Shaping a nanobody to an MPN domain-containing protein

Near the end of this target's chain sits a helical glutamate that the nanobody surrounds with side chains from each of its binding loops, the CDRs. The target is an MPN domain-containing protein from a Clostridiales bacterium, and the sequence here may be just one domain of it. Every structure and binding effect below is computed, not measured.

Target: MKMIINYRNKRNIDLLKMMINEENNVGVEEEILNRFGDNIAEILLHSTELELTAIKGIGPKKASQIIAFREIIRRLYEVPALENNKITSPTDVFNLVKGNLMHEEIEHFQILILDTKNKVKNIENISTGSLNSSIVHPREVFNTAIRRRAANIIAVHNHPSGDTKPSREDISITERLVKAGELVGIKLLDHIIVGNCSYLSFKEEGII

Starting nanobody: EVQLVESGGGLVQAGGSLRLSCVASGITLDTEATAWYRQPPGNERDWVATILRGDPYEADSVKGRFTVSRDNAKNTLYLQMNSLEPEDTATYYCWDRRTKIWGQGTLVTVSS

Modelled complex:
Amino acid sequence: MKMIINYRNKRNIDLLKMMINEENNVGVEEEILNRFGDNIAEILLHSTELELTAIKGIGPKKASQIIAFREIIRRLYEVPALENNKITSPTDVFNLVKGNLMHEEIEHFQILILDTKNKVKNIENISTGSLNSSIVHPREVFNTAIRRRAANIIAVHNHPSGDTKPSREDISITERLVKAGELVGIKLLDHIIVGNCSYLSFKEEGII
Amino acid sequence: EVQLVESGGGLVQAGGSLRLSCVASGITLDTEATAWYRQPPGNERDWVATILRGDPYEADSVKGRFTVSRDNAKNTLYLQMNSLEPEDTATYYCWDRRTKIWGQGTLVTVSS
């Protein structure tokens, strides 16, 4: 009788070791656990090449395997959404951007460039780091929107904490963008905050 | 027979104060966002303030002057308006996220 391998029952560290062909290497497991604990997200999503190669048993080749797999995961969350996304609800926006934003450790402010049929033409990064009105300014947002020939835009950003509650700065930036969009003729239709498996829509919550 | 009924509007001198009330019937206001909007004469409806998950949010144009609050025991949303200016003249509307229903509005006129 052949044994059936149940991958769902394997520990995260066992799966990682299988991926890099170190299944029986106790030393690699010990080094990984000492550095990152049992937190596979820290290893796969957040570790640098230097941090990975500092682990005894992980050379440049195995570090490249881990980083390549991370990039494949990023692409699976991105590509289908861009090709087919007509936006009809805030949930559509969340599903489009969650793979790229939900796990980020810093804030990213982006705009979705929409055509006249509310299809997403492009997603443009406006700023990285803590939001403030001098960094996320109407001139930066609408310069990008005009250059991309947007009919309308939707703003999105993530809260690394996972909490979707708007800050005072989030409110102020959004109001400025709404007013500027009305003047420029490229409306800001909504602003979406991405948290931990959740979102908040300014339009849905009656904030704009 | 879900209703939102605004009251407390009227004529007031610039620099004065008013307190608006929005009483809900047929629904409970205690779990979802509830908001105040206003429509100045001849203009579109503008966002004023929102209670979301117990936290108040106010538009920049009224922050420091207007305070939104909700009394869940009375099923009532309030807007305390201080330091009123002529540009605050508008019909003020209550809105509930769960039902997406608007009240009928209460007129505030601020004279100079």

Numbering runs sequentially along each chain, with no antibody scheme. That glutamate is the target's E205, and the binder's A33, L52, W95 and R97 gather around it. The binder's framework residues Y37 and W47 meet the target's tail, G206 to I208. CDR2 reaches across to the target loop running from D163 to P166, and to the helix that carries R168, I171, S172 and E175.

A script chooses the substitutions, all on the binder, and each round is built on and compared with the best design so far.

Round 1. What happens when CDR2 takes D55E and Y57M together?

Prediction: Binding is much weaker. The longer E55 keeps the salt bridge that D55 makes with the target's K165. Y57 rests against the target's P166 and I171 and hydrogen bonds to the P166 backbone, whereas methionine retains only I171. Elsewhere, the binder's T50 and R97 lose contacts with the target's I207 and E204, and new framework salt bridges to the target's K179 and K187 do not compensate. The interface may have shifted, but neither substitution can be singled out.

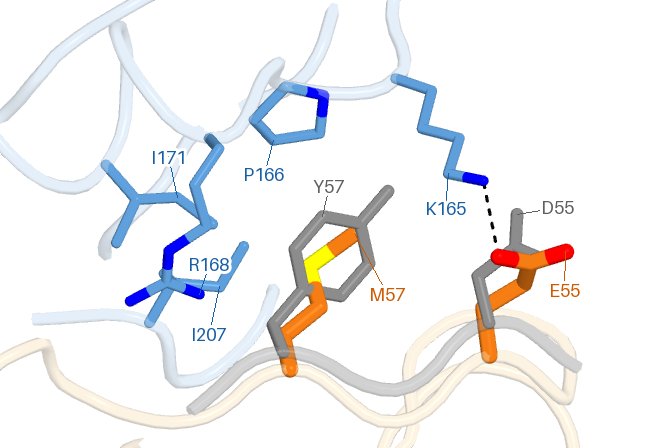
Y57M and D55E near the target's K165, P166, R168, I171 and I207, with old side chains in gray, new ones in orange and target residues in blue. Each close-up shows one of several predicted models, with close polar atoms joined by dashes; the text follows the consensus of the predictions, so the two can differ.

Round 2. How does the nanobody fare with T50V, D55L and Y57R, all in CDR2?

Prediction: Computed binding drops sharply, and the model cannot place the nanobody with confidence. Valine lacks the hydroxyl that T50 offers the target's G206 backbone, leucine has no charge to pair with K165, and arginine brings a positive charge near the target's K165 and R168. Any of these could contribute.

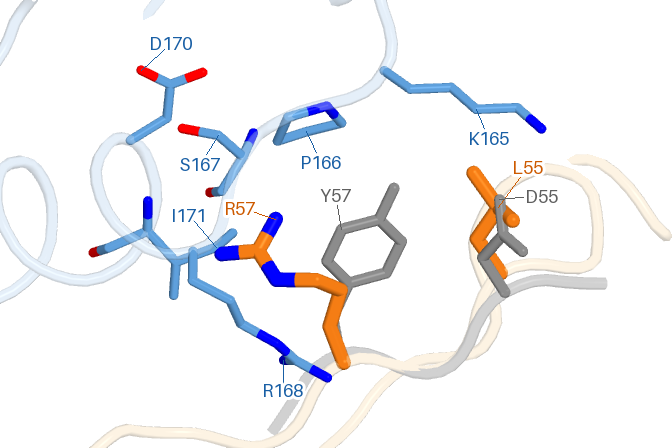
Y57R and D55L, overlaid on the earlier design's pose, beside the target's K165, P166, R168 and I171.

Round 3. What does D55S do by itself?

Prediction: The nanobody is far less likely to bind. Serine still hydrogen bonds to the target's K165, but the salt bridge is gone, and the binder's T50 slips off the target's I207. The result suggests that a neutral polar group is a poor replacement for a negative charge opposite this lysine.

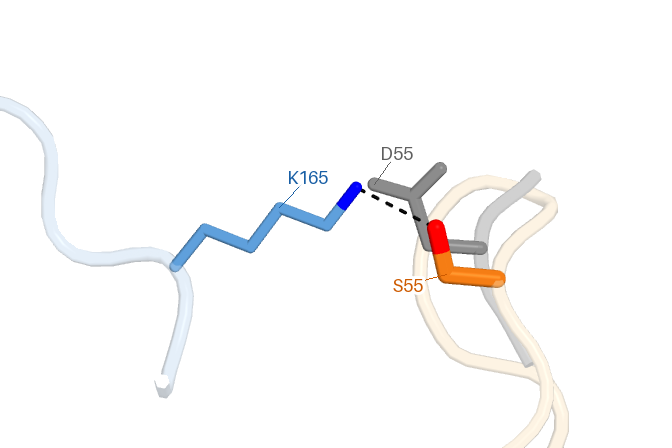
D55S beside the target's K165.

Round 4. And Y57W, which exchanges one aromatic side chain for another?

Prediction: Much weaker binding, with no reliable placement on the target. Tryptophan is bulkier than tyrosine and lacks its hydroxyl. The space by the target's P166 and I171 may not suit the double ring, though there are no dependable new contacts to check that against.

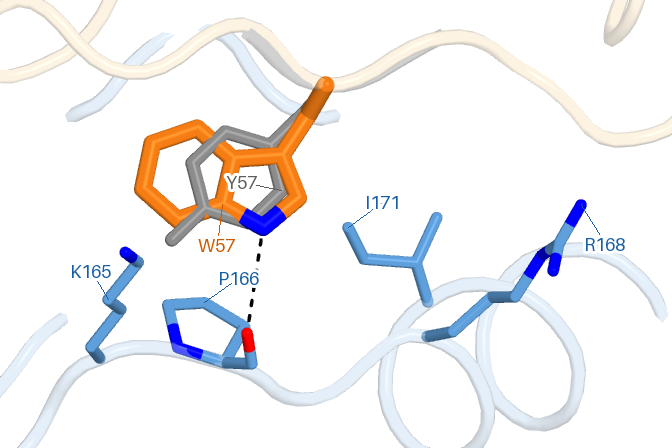
Y57W with the target's K165, P166, R168 and I171.

Round 5. What comes of pairing A59K in CDR2 with W95H in CDR3?

Prediction: Computed binding falls a long way, and the complex becomes uncertain. A59 only grazes the target's E175, while W95 lies against E205 and G206. Lysine needs much more room than alanine, and histidine offers less surface than tryptophan, so either could be responsible.

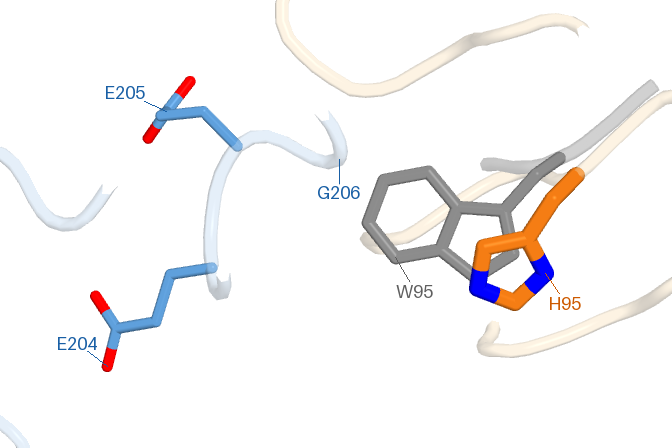
W95H next to the target's E204, E205 and G206.

Round 6. What if W95H comes with R53Y in CDR2 instead?

Prediction: By the model, binding is again far less likely, and no clear pose emerges. Tyrosine replaces the arginine that hydrogen bonds to the target's T164. Sharing W95H with the previous round casts suspicion on the loss of the tryptophan, but neither round isolates it.

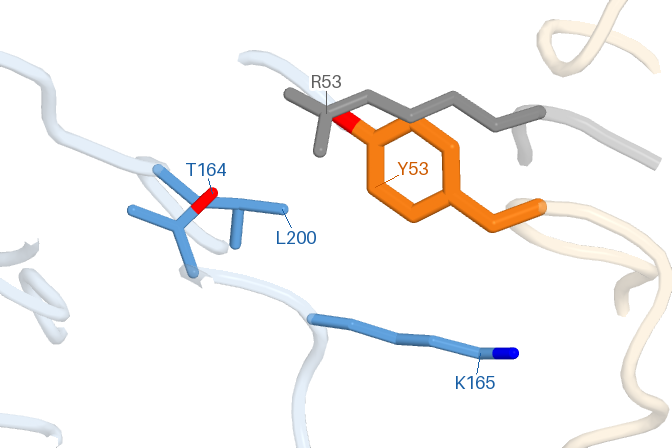
R53Y near the target's T164, K165 and L200.

Round 7. How does a lysine do in CDR2, as Y57K?

Prediction: Binding weakens greatly, and the model finds no convincing way to seat the nanobody. The ring that covers the target's P166 and I171 gives way to a flexible, positively charged chain. With the target's K165 and R168 nearby, repulsion is a plausible cause, and it would fit the arginine in round 2.

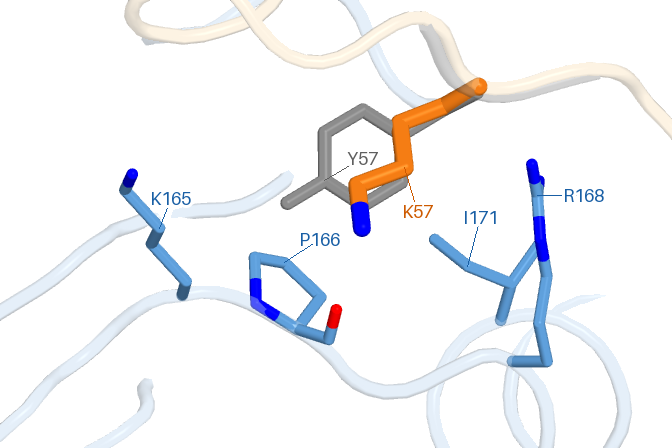
Y57K, overlaid on the earlier design's pose, among the target's K165, P166, R168 and I171.

Round 8. What is the effect of A33S in CDR1?

Prediction: Computed binding goes up. Alanine simply sits against the target's E205, while serine keeps that contact and adds a hydrogen bond. A small hydroxyl seems well suited to a carboxylate at close quarters, since it supplies a donor with little extra bulk. The binder's Y57 also picks up contact with the target's K165. A33S is carried forward.

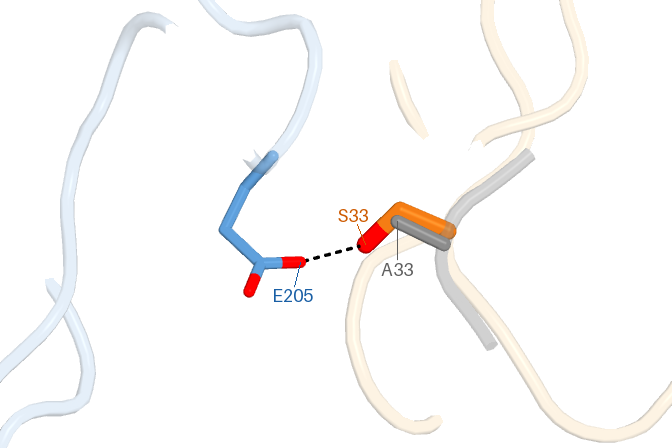
A33S beside the target's E205.

Round 9. What follows from S33Y in CDR1 together with Y57W in CDR2?

Prediction: This variant is much less likely to bind, and its position on the target is unresolved. Tyrosine probably cannot put its hydroxyl where serine meets the target's E205. But Y57W already causes a large predicted loss alone, so this round says little about S33Y.

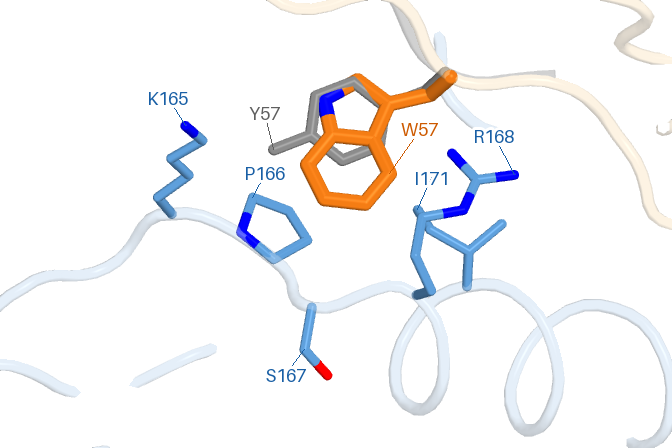
Y57W, overlaid on the earlier design's pose, near the target's K165, P166, R168 and I171.

Round 10. Does R53K, which keeps the positive charge in CDR2, make a difference?

Prediction: Binding is about the same. Arginine's hydrogen bond to the target's T164 disappears, lysine finds no lasting partner, and the binder's L52 loses touch with the target's P166. Those contacts appear dispensable here. The best design so far keeps R53.

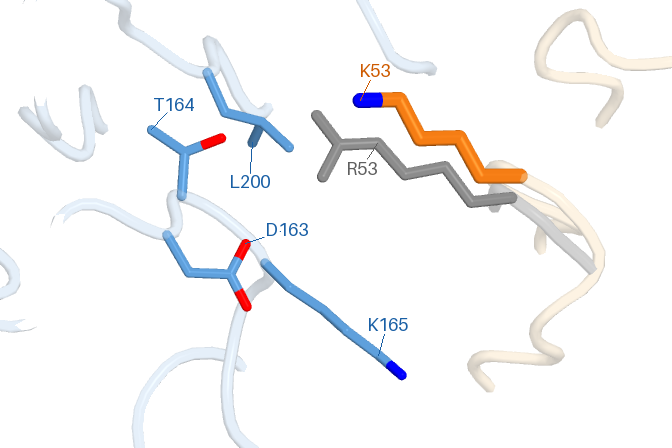
R53K with the target's D163, T164, K165 and L200.

Round 11. What about L29F in CDR1 combined with Y57I in CDR2?

Prediction: Binding is stronger. Neither leucine nor phenylalanine at 29 has a persistent contact with the target. Isoleucine at 57 stays against the target's I171, a natural hydrophobic pairing, but gives up tyrosine's contacts with K165 and P166, including the backbone hydrogen bond. The binder's D55 also stops packing against K165.

The contacts do not explain the gain, and neither substitution can claim it alone. Methionine also keeps I171 in round 1, with different company and the opposite outcome, so touching that residue is no guarantee. Both substitutions are carried forward.

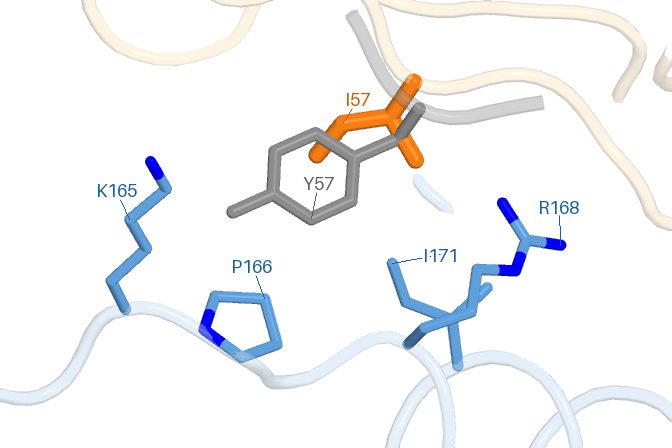
Y57I among the target's K165, P166, R168 and I171.

Round 12. Where do S33V in CDR1, plus R53D and I57Y in CDR2, leave the design?

Prediction: Computed binding hardly moves. Valine loses serine's hold on the target's E205. Aspartate loses arginine's hydrogen bond to the target's T164 and the salt bridge it now makes with D163. The returning tyrosine touches P166 as well as I171. Elsewhere, the binder's Y37 and K100 gain hydrogen bonds to the target's backbone while R97 loses one. Gains and losses may cancel, and the best design so far stands.

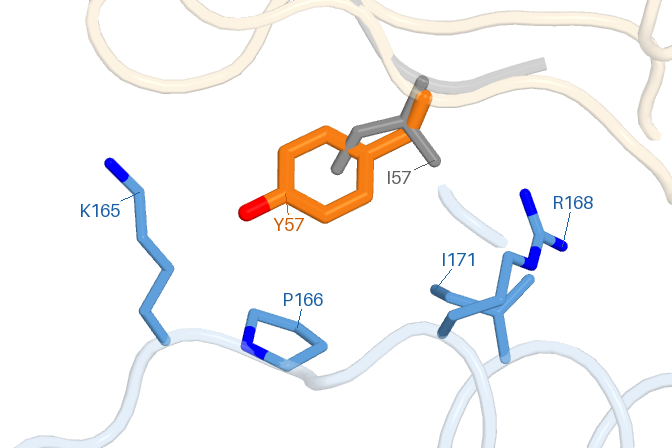
I57Y facing the target's K165, P166, R168 and I171.

Round 13. What happens with a substitution in each CDR: T34N, P56G and R97K?

Prediction: The nanobody is more likely to bind. Positions 34 and 56 make no sustained target contact before or after. Lysine at 97 still lies against the target's E204 and E205 and keeps the salt bridge to E205, but lacks arginine's salt bridge and backbone hydrogen bond to E204. The binder's T50 regains the target's I207, while its E32 comes near the like-charged E205.

These contacts offer no clear reason for the gain. Glycine might let CDR2 settle differently, but the substitutions are not tested separately. All three are carried forward.

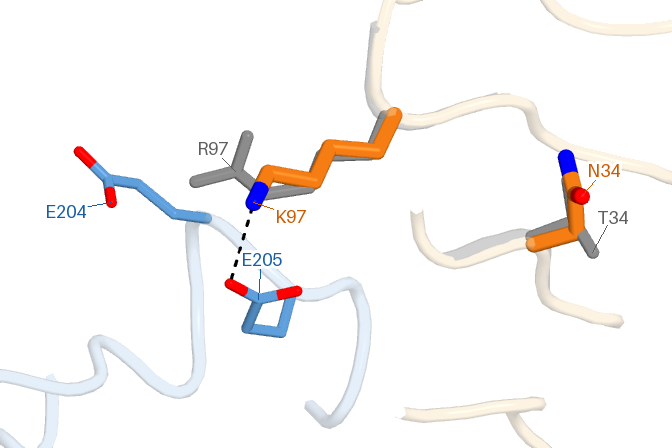
R97K and T34N, with the target's E204 and E205.

Round 14. How does S33K play out in CDR1?

Prediction: Computed binding goes down steeply, leaving no trustworthy pose. A lysine opposite the target's E205 looks attractive on charge alone, but it replaces a short hydrogen bond donor with a long chain. Crowding is the likely problem: alanine, serine and valine all appear in confidently modelled complexes, whereas lysine and tyrosine do not.

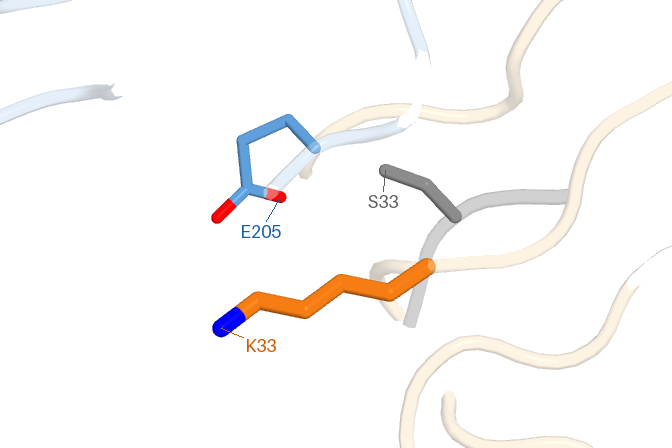
S33K beside the target's E205.

Round 15. What does A59L do in CDR2?

Prediction: Binding is weaker. Alanine just brushes the target's R168 and E175, and leucine presses against E175. That is more contact, but a hydrophobic group against a carboxylate may cost it water without supplying a polar partner. A59 stays.

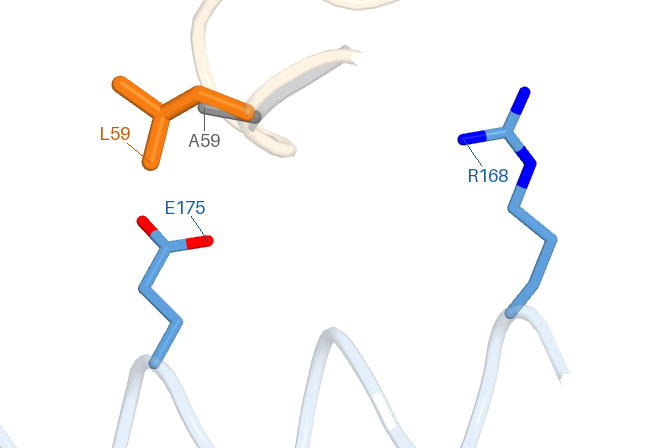
A59L near the target's R168 and E175.

The best design overall comes from round 13. It carries L29F, A33S, T34N, P56G, Y57I and R97K, its interface is modelled with confidence, and its predicted binding is far stronger than the starting nanobody's.

Final nanobody: EVQLVESGGGLVQAGGSLRLSCVASGITFDTESNAWYRQPPGNERDWVATILRGDGIEADSVKGRFTVSRDNAKNTLYLQMNSLEPEDTATYYCWDKRTKIWGQGTLVTVSS

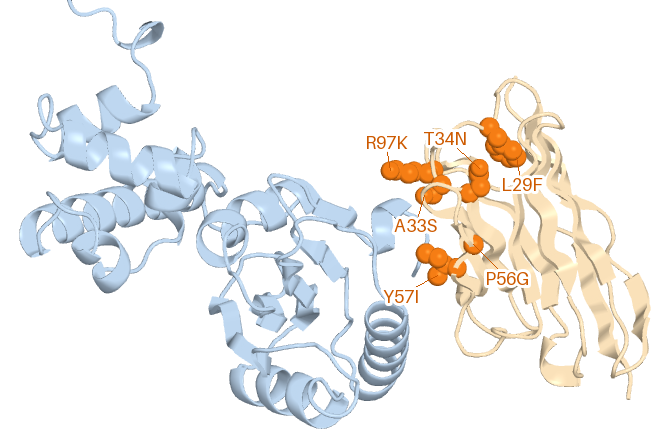
The whole final complex, with the target in pale blue, the binder in pale orange and side chains that differ from the start as orange spheres.

So what does this target want? Around its E205, the predictions favor a small hydrogen bond donor at binder position 33 and a positive side chain at 97. They also support keeping W95, though it is never changed alone. Opposite the target's K165 they favor aspartate at 55, and against I171, isoleucine or tyrosine at 57. Position 53 is more forgiving.

The binder's Y37, W47 and T50 hold the target's tail through packing and backbone hydrogen bonds, while L52 covers P166, L200 and E205, and D60 engages R168 and S172. Of these, only T50 is ever varied, and never alone, so their importance rests on the modelled structure.

The predictions argue against a long or bulky side chain at 33, losing the charge at 55, tryptophan or a positive charge at 57, and enlarging the alanine at 59.